# Nanobody variants against a Spirosoma LytTR family transcriptional regulator

Target sequence (possibly one domain of the protein): MQARPGAGVRHQIEPDSVIAVTADGNYSYIHLINGERLYVSRTLSWFTQRWPELLRIHKHALINPGFINQYQLKMGKRPIGHVVMKTNLRLEVSRRRIREVETFLGQQS

Starting nanobody (VHH) sequence: QLQLVESGGGLVQAGGSMRLSCAASRNSGIVEMGWHRQAPGKQRELVATVLVEATNYADSVKGRFTISRDNTKNTVYLQMNSLKVEDTAVYYCAARLFPRKYLYWGQGTQVTVSS

The site centred on the target's Pro52–Leu55 and Asn64–Tyr71 stretches, flanked by helical Pro15 and Asp16 and by the helix carrying Glu100, Phe104 and Leu105. The binder's CDR1 ran past target Asp16, Asn64 and Gly66, CDR2 rested on target Ile68, Tyr71 and Leu105, and CDR3 reached target Leu54, Leu55 and Phe104. Numbering is sequential along each chain and follows no antibody scheme. All structures and effects on binding were computed, not measured. Each candidate was made from the current lead, the best design up to that point, and compared with it.

1. For the Val52Ile variant, the predicted verdict was a greatly impaired binder. Val52 in CDR2 had nestled against target Ile68 and Tyr71, whereas the isoleucine version could not be placed reliably on the target. Isoleucine is only one carbon larger, which suggested that this hydrophobic contact had little room to spare.

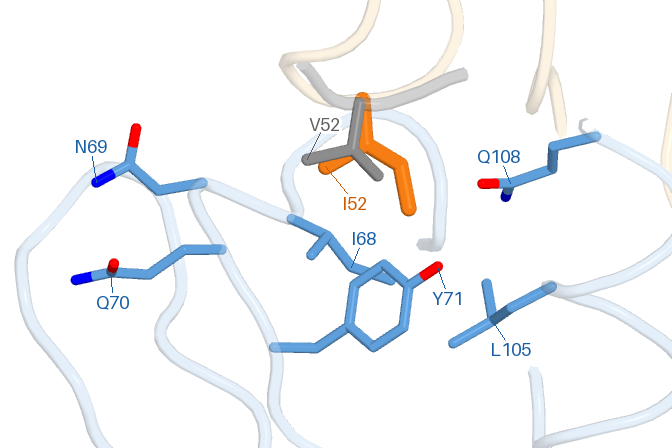
Val52Ile near target Ile68, Tyr71 and Leu105, with the old side chain gray, the new one orange and target residues blue. Only one of the repeated predictions is pictured each time, with dashes for its possible hydrogen bonds; the description keeps to bonds found in a majority of the models.

2. Gly29His was likely to be very detrimental to binding. The backbone of Gly29 in CDR1 had hydrogen-bonded to target Asn64, and no dependable complex emerged with histidine. The loop may have needed glycine's small size or conformational freedom to bring its backbone so close.

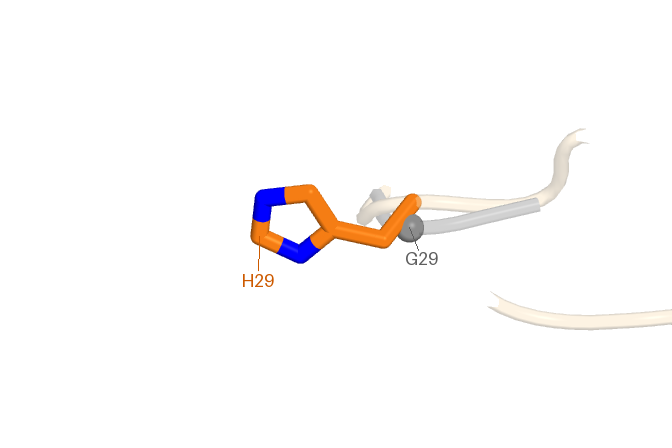
Gly29His, with the previous binder overlaid on the candidate's pose.

3. Pro99His appeared to impair modelled binding severely. Pro99 in CDR3 had only grazed target Pro52, Glu53 and Phe104, yet its replacement left the binder's placement uncertain. Such light contacts did not explain the loss, though the proline ring may have held CDR3 in shape.

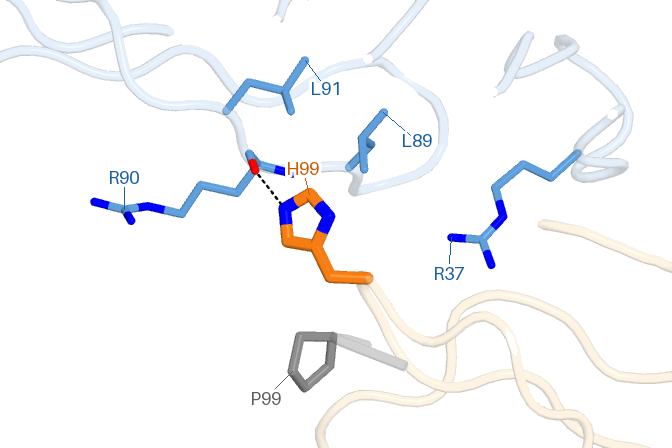
Pro99His with target Arg37, Leu89, Arg90 and Leu91, the previous binder overlaid on the candidate's pose.

4. The binder bearing Ala54Asp was predicted to engage the target far less tightly than the current lead. Ala54 in CDR2 had made no lasting target contact, so no lost interaction accounted for the result. The aspartate version found no convincing orientation, perhaps because negative charge suited the spot poorly.

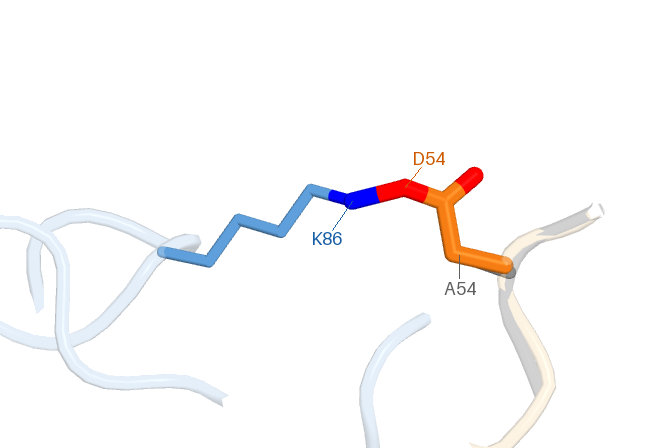
Ala54Asp with target Lys86, the previous binder overlaid on the candidate's pose.

5. For Phe98Tyr, the computed verdict was an improved binder, and it became the current lead. Phe98 in CDR3 had lain against target Glu53, Leu54, Leu55 and Phe104. Tyrosine kept all of these and also reached target Pro65. The added hydroxyl plausibly extended the fit while preserving the ring's hydrophobic packing.

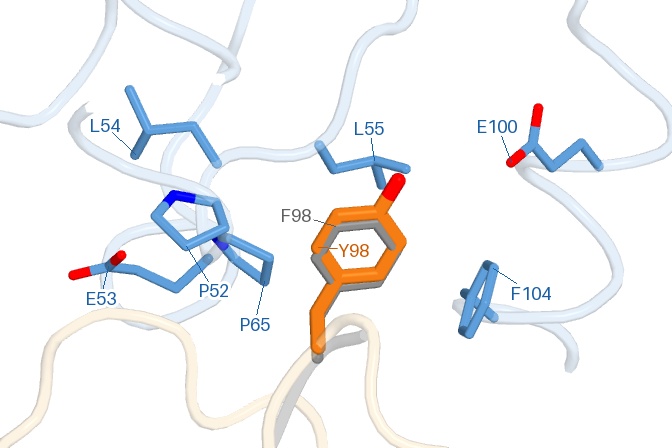
Phe98Tyr among target Glu53, Leu54, Leu55, Pro65, Glu100 and Phe104.

6. Ser28Phe was expected to be detrimental to binding. Ser28 in CDR1 had sat against target Pro15 and Asp16 and hydrogen-bonded to target Glu53 and Asn64. Phenylalanine kept a backbone bond to target Asp16 and touched target Pro15, Trp51, Glu53 and Leu54, but gave up the hydroxyl's bonds. Binder Ile30 gained a backbone bond with target Gly66, while binder Asn27 lost its packing against target Gly66 and Phe67. The extra nonpolar surface apparently did not repay these losses.

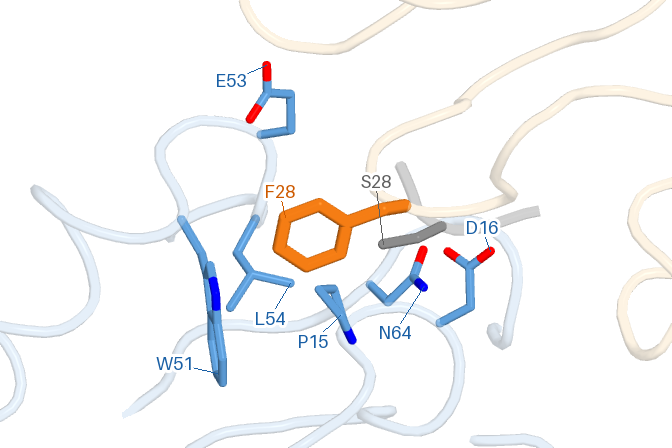
Ser28Phe among target Pro15, Asp16, Trp51, Glu53, Leu54 and Asn64.

7. Val31Asp appeared to weaken predicted binding sharply. Val31 in CDR1 had leaned on target Pro65, and with aspartate the complex could not be modelled with confidence. A carboxylate beside that nonpolar ring would probably lose water without gaining a partner.

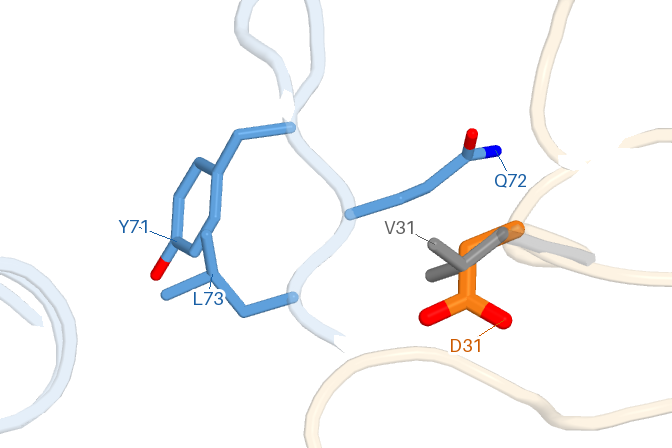
Val31Asp with target Tyr71, Gln72 and Leu73, the previous binder overlaid on the candidate's pose.

8. The binder bearing Leu51Val was predicted to engage the target more tightly, and the edit was carried forward with Phe98Tyr. Leu51 in CDR2 had contacted target Tyr71 and Leu105. Valine met target Leu105 and Gln107 instead, and binder Val31 also reached target Leu105. The shorter side chain may have let both loops settle closer to the end of the target helix.

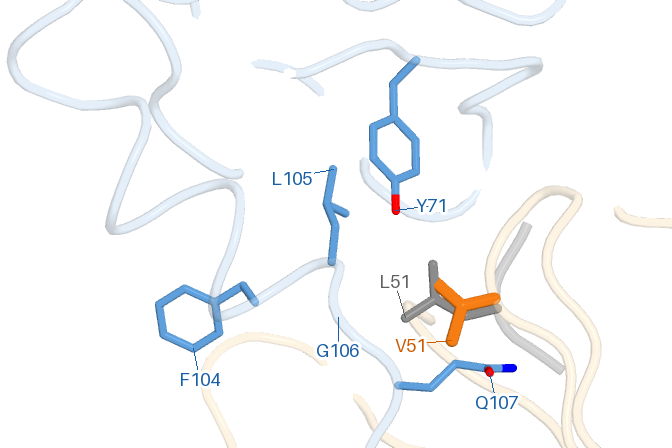
Leu51Val near target Tyr71, Phe104, Leu105, Gly106 and Gln107.

9. For Glu53Leu, the predicted verdict was a much impaired binder. The binder's Glu53, in CDR2, had held no stable target contact, yet the leucine version had no trustworthy placement. The contacts offered no explanation, although an exposed loop position generally suits a charged residue better than a hydrophobic one.

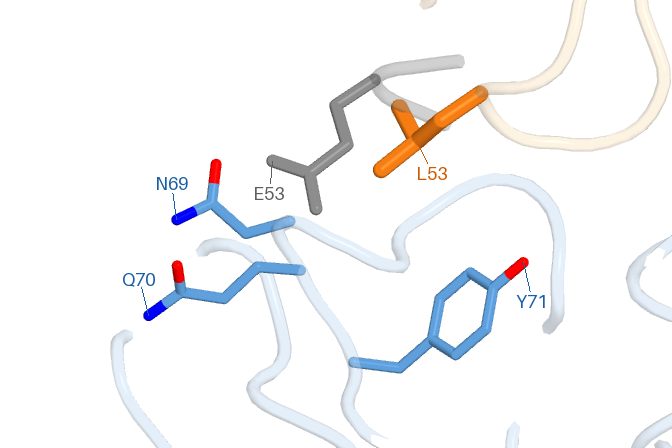
Binder edit Glu53Leu beside target Asn69, Gln70 and Tyr71.

10. Ala54Arg was likely to be beneficial for binding, and it joined Leu51Val/Phe98Tyr in the current lead. By this stage the backbone of binder Ala54 had a hydrogen bond to target Gln107. Arginine bonded instead to the backbone of target Leu105, and binder Tyr98 gained a hydrogen bond to target Glu100. Carbonyls at a helix's C-terminal end favor positively charged donors, which could explain both this result and the opposite one with aspartate.

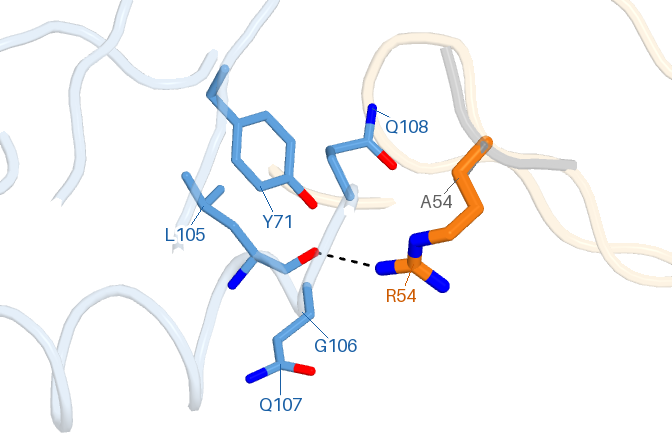
Ala54Arg near target Tyr71, Leu105, Gly106, Gln107 and Gln108.

11. Tyr98Met appeared to impair computed binding heavily. Methionine still touched target Glu53 and Leu54, but lacked the tyrosine's packing against target Leu55 and Phe104 and its bond to target Glu100. The binder shifted, and its Lys101 also left target Phe104. A slim, flexible chain seemed unable to span the patch as either aromatic ring had.

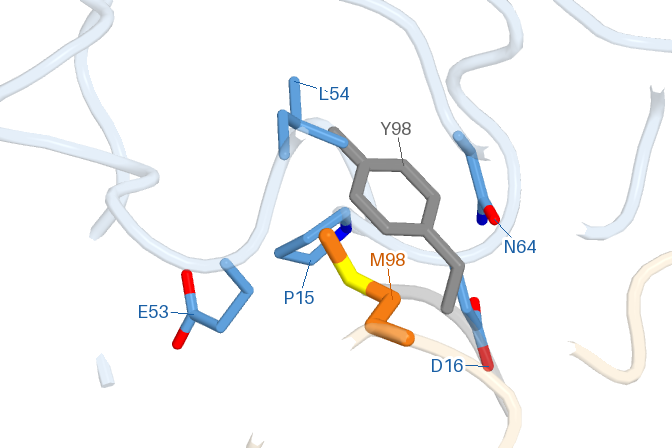
Tyr98Met with target Pro15, Asp16, Glu53, Leu54 and Asn64, the previous binder overlaid on the candidate's pose.

12. The binder bearing Val31Pro was expected to hold the target much less tightly than the current lead. Its Val31 had rested on target Pro65, and no reliable arrangement was found with proline. Although nonpolar, proline restricts the backbone and removes an amide hydrogen, so it may have distorted CDR1.

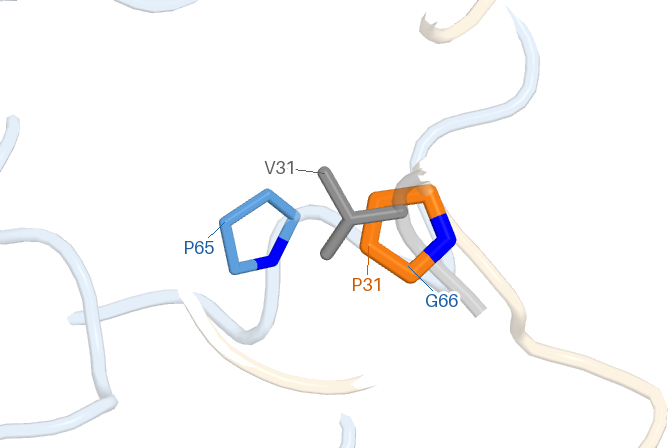
Val31Pro with target Pro65 and Gly66, the previous binder overlaid on the candidate's pose.

13. For Arg96Thr, the modelled verdict was a severely impaired binder. Arg96 in CDR3 had hydrogen-bonded to the backbone of target Phe104, whereas threonine made no persistent target contact. It was presumably too short to reach the helix end, and it lacked the positive charge.

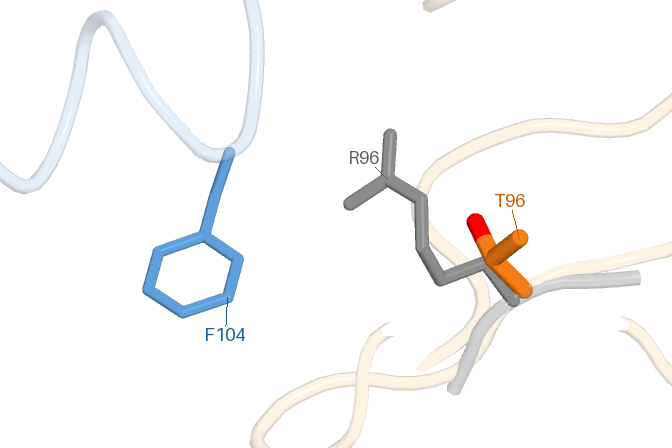
Arg96Thr beside target Phe104.

14. Glu53Leu, now on a lead carrying Arg54, was again likely to be very detrimental to binding. Binder Glu53 had merely brushed target Asn69, while leucine pressed against target Asn69 and Gln70. Binder Val52 gained contact with target Leu105, and binder Arg54 a bond to the backbone of target Gly66's distant counterpart at the helix end, Gly106. However, binder Asn27 lost its bond to target Gly66 and its packing against target Gly66 and Phe67. The gains in CDR2 may have come at CDR1's expense.

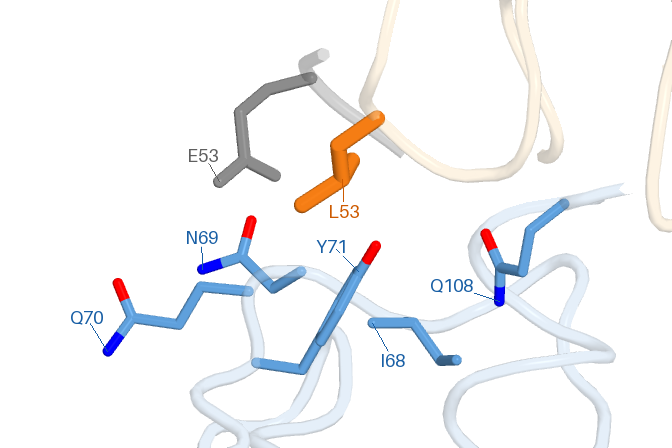
Binder edit Glu53Leu near target Ile68, Asn69, Gln70, Tyr71 and Gln108.

15. Ser28Gln appeared to reduce predicted binding greatly. Glutamine kept the backbone bond to target Asp16 and reached target Trp51 and Leu54, but lost serine's bonds to target Glu53 and Asn64 and its packing against target Pro15 and Asp16. Binder Asn71 and Leu97 picked up target Phe67 and Glu53, respectively, while binder Asn27 and Val51 let go of target Gly66 and Leu105. Polarity alone was seemingly not enough in so long a side chain.

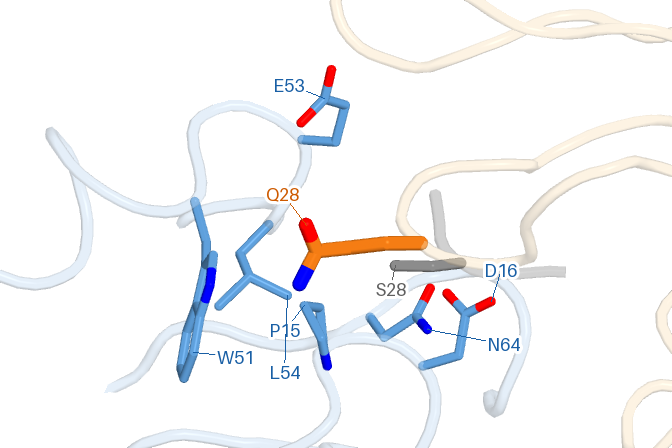
Ser28Gln among target Pro15, Asp16, Trp51, Glu53, Leu54 and Asn64.

16. The binder bearing Ser28Ala was predicted to engage the target less tightly than the current lead. Alanine preserved the contacts with target Pro15 and Asp16, and only the hydrogen bonds to target Glu53 and Asn64 disappeared. This was the clearest sign that the serine hydroxyl itself contributed.

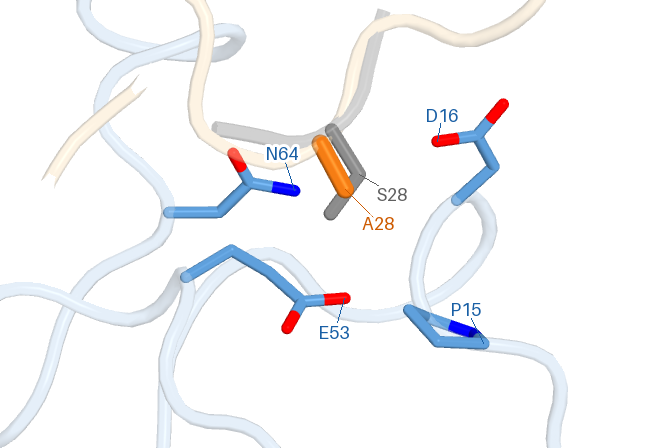
Ser28Ala among target Pro15, Asp16, Glu53 and Asn64.

17. For Glu53Val, the computed verdict was an impaired binder. Valine only skimmed target Ile68 and Asn69. Binder Val51 moved from target Leu105 to Gly106 and Gln107, binder Val52 picked up target Leu105, and binder Tyr98 lost its bond to target Glu100. As with leucine, a hydrophobic residue here may have unsettled the interface elsewhere.

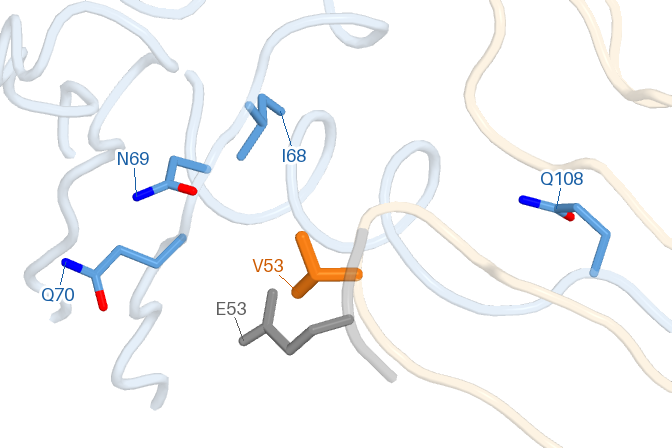
Binder edit Glu53Val near target Ile68, Asn69, Gln70 and Gln108.

The best design overall was Leu51Val/Ala54Arg/Phe98Tyr. It was predicted to bind far better than the starting nanobody, and its interface was modelled with confidence.

Final sequence: QLQLVESGGGLVQAGGSMRLSCAASRNSGIVEMGWHRQAPGKQRELVATVVVERTNYADSVKGRFTISRDNTKNTVYLQMNSLKVEDTAVYYCAARLYPRKYLYWGQGTQVTVSS

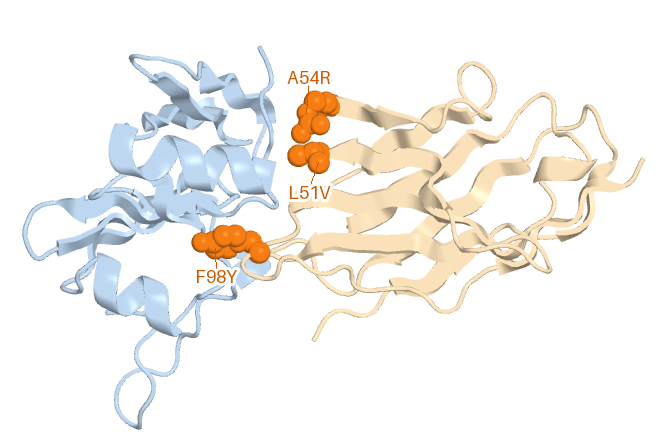
The whole final complex, with the target pale blue, the binder pale orange and the Leu51Val/Ala54Arg/Phe98Tyr side chains as orange spheres.

The predictions favored a compact CDR1, with serine at 28 bonding to target Glu53 and Asn64, glycine at 29, and valine at 31 against target Pro65. Binder Arg26 formed a salt bridge with target Glu53, and binder Asn27 and framework Asn71 bonded to the backbone of target Gly66, though none of these three was varied. In CDR2, the predictions preferred valines at 51 and 52 for target Leu105, Ile68 and Tyr71, and glutamate at 53 despite its scant contact. They also favored arginines at binder positions 54 and 96, reaching the backbone of target Leu105 and Phe104, and an aromatic ring at binder position 98, preferably tyrosine, followed by proline. On the binder, they argued against extra bulk at 28, 29, 51 or 52, aspartate at 31 or 54, proline at 31, and hydrophobic residues at 53.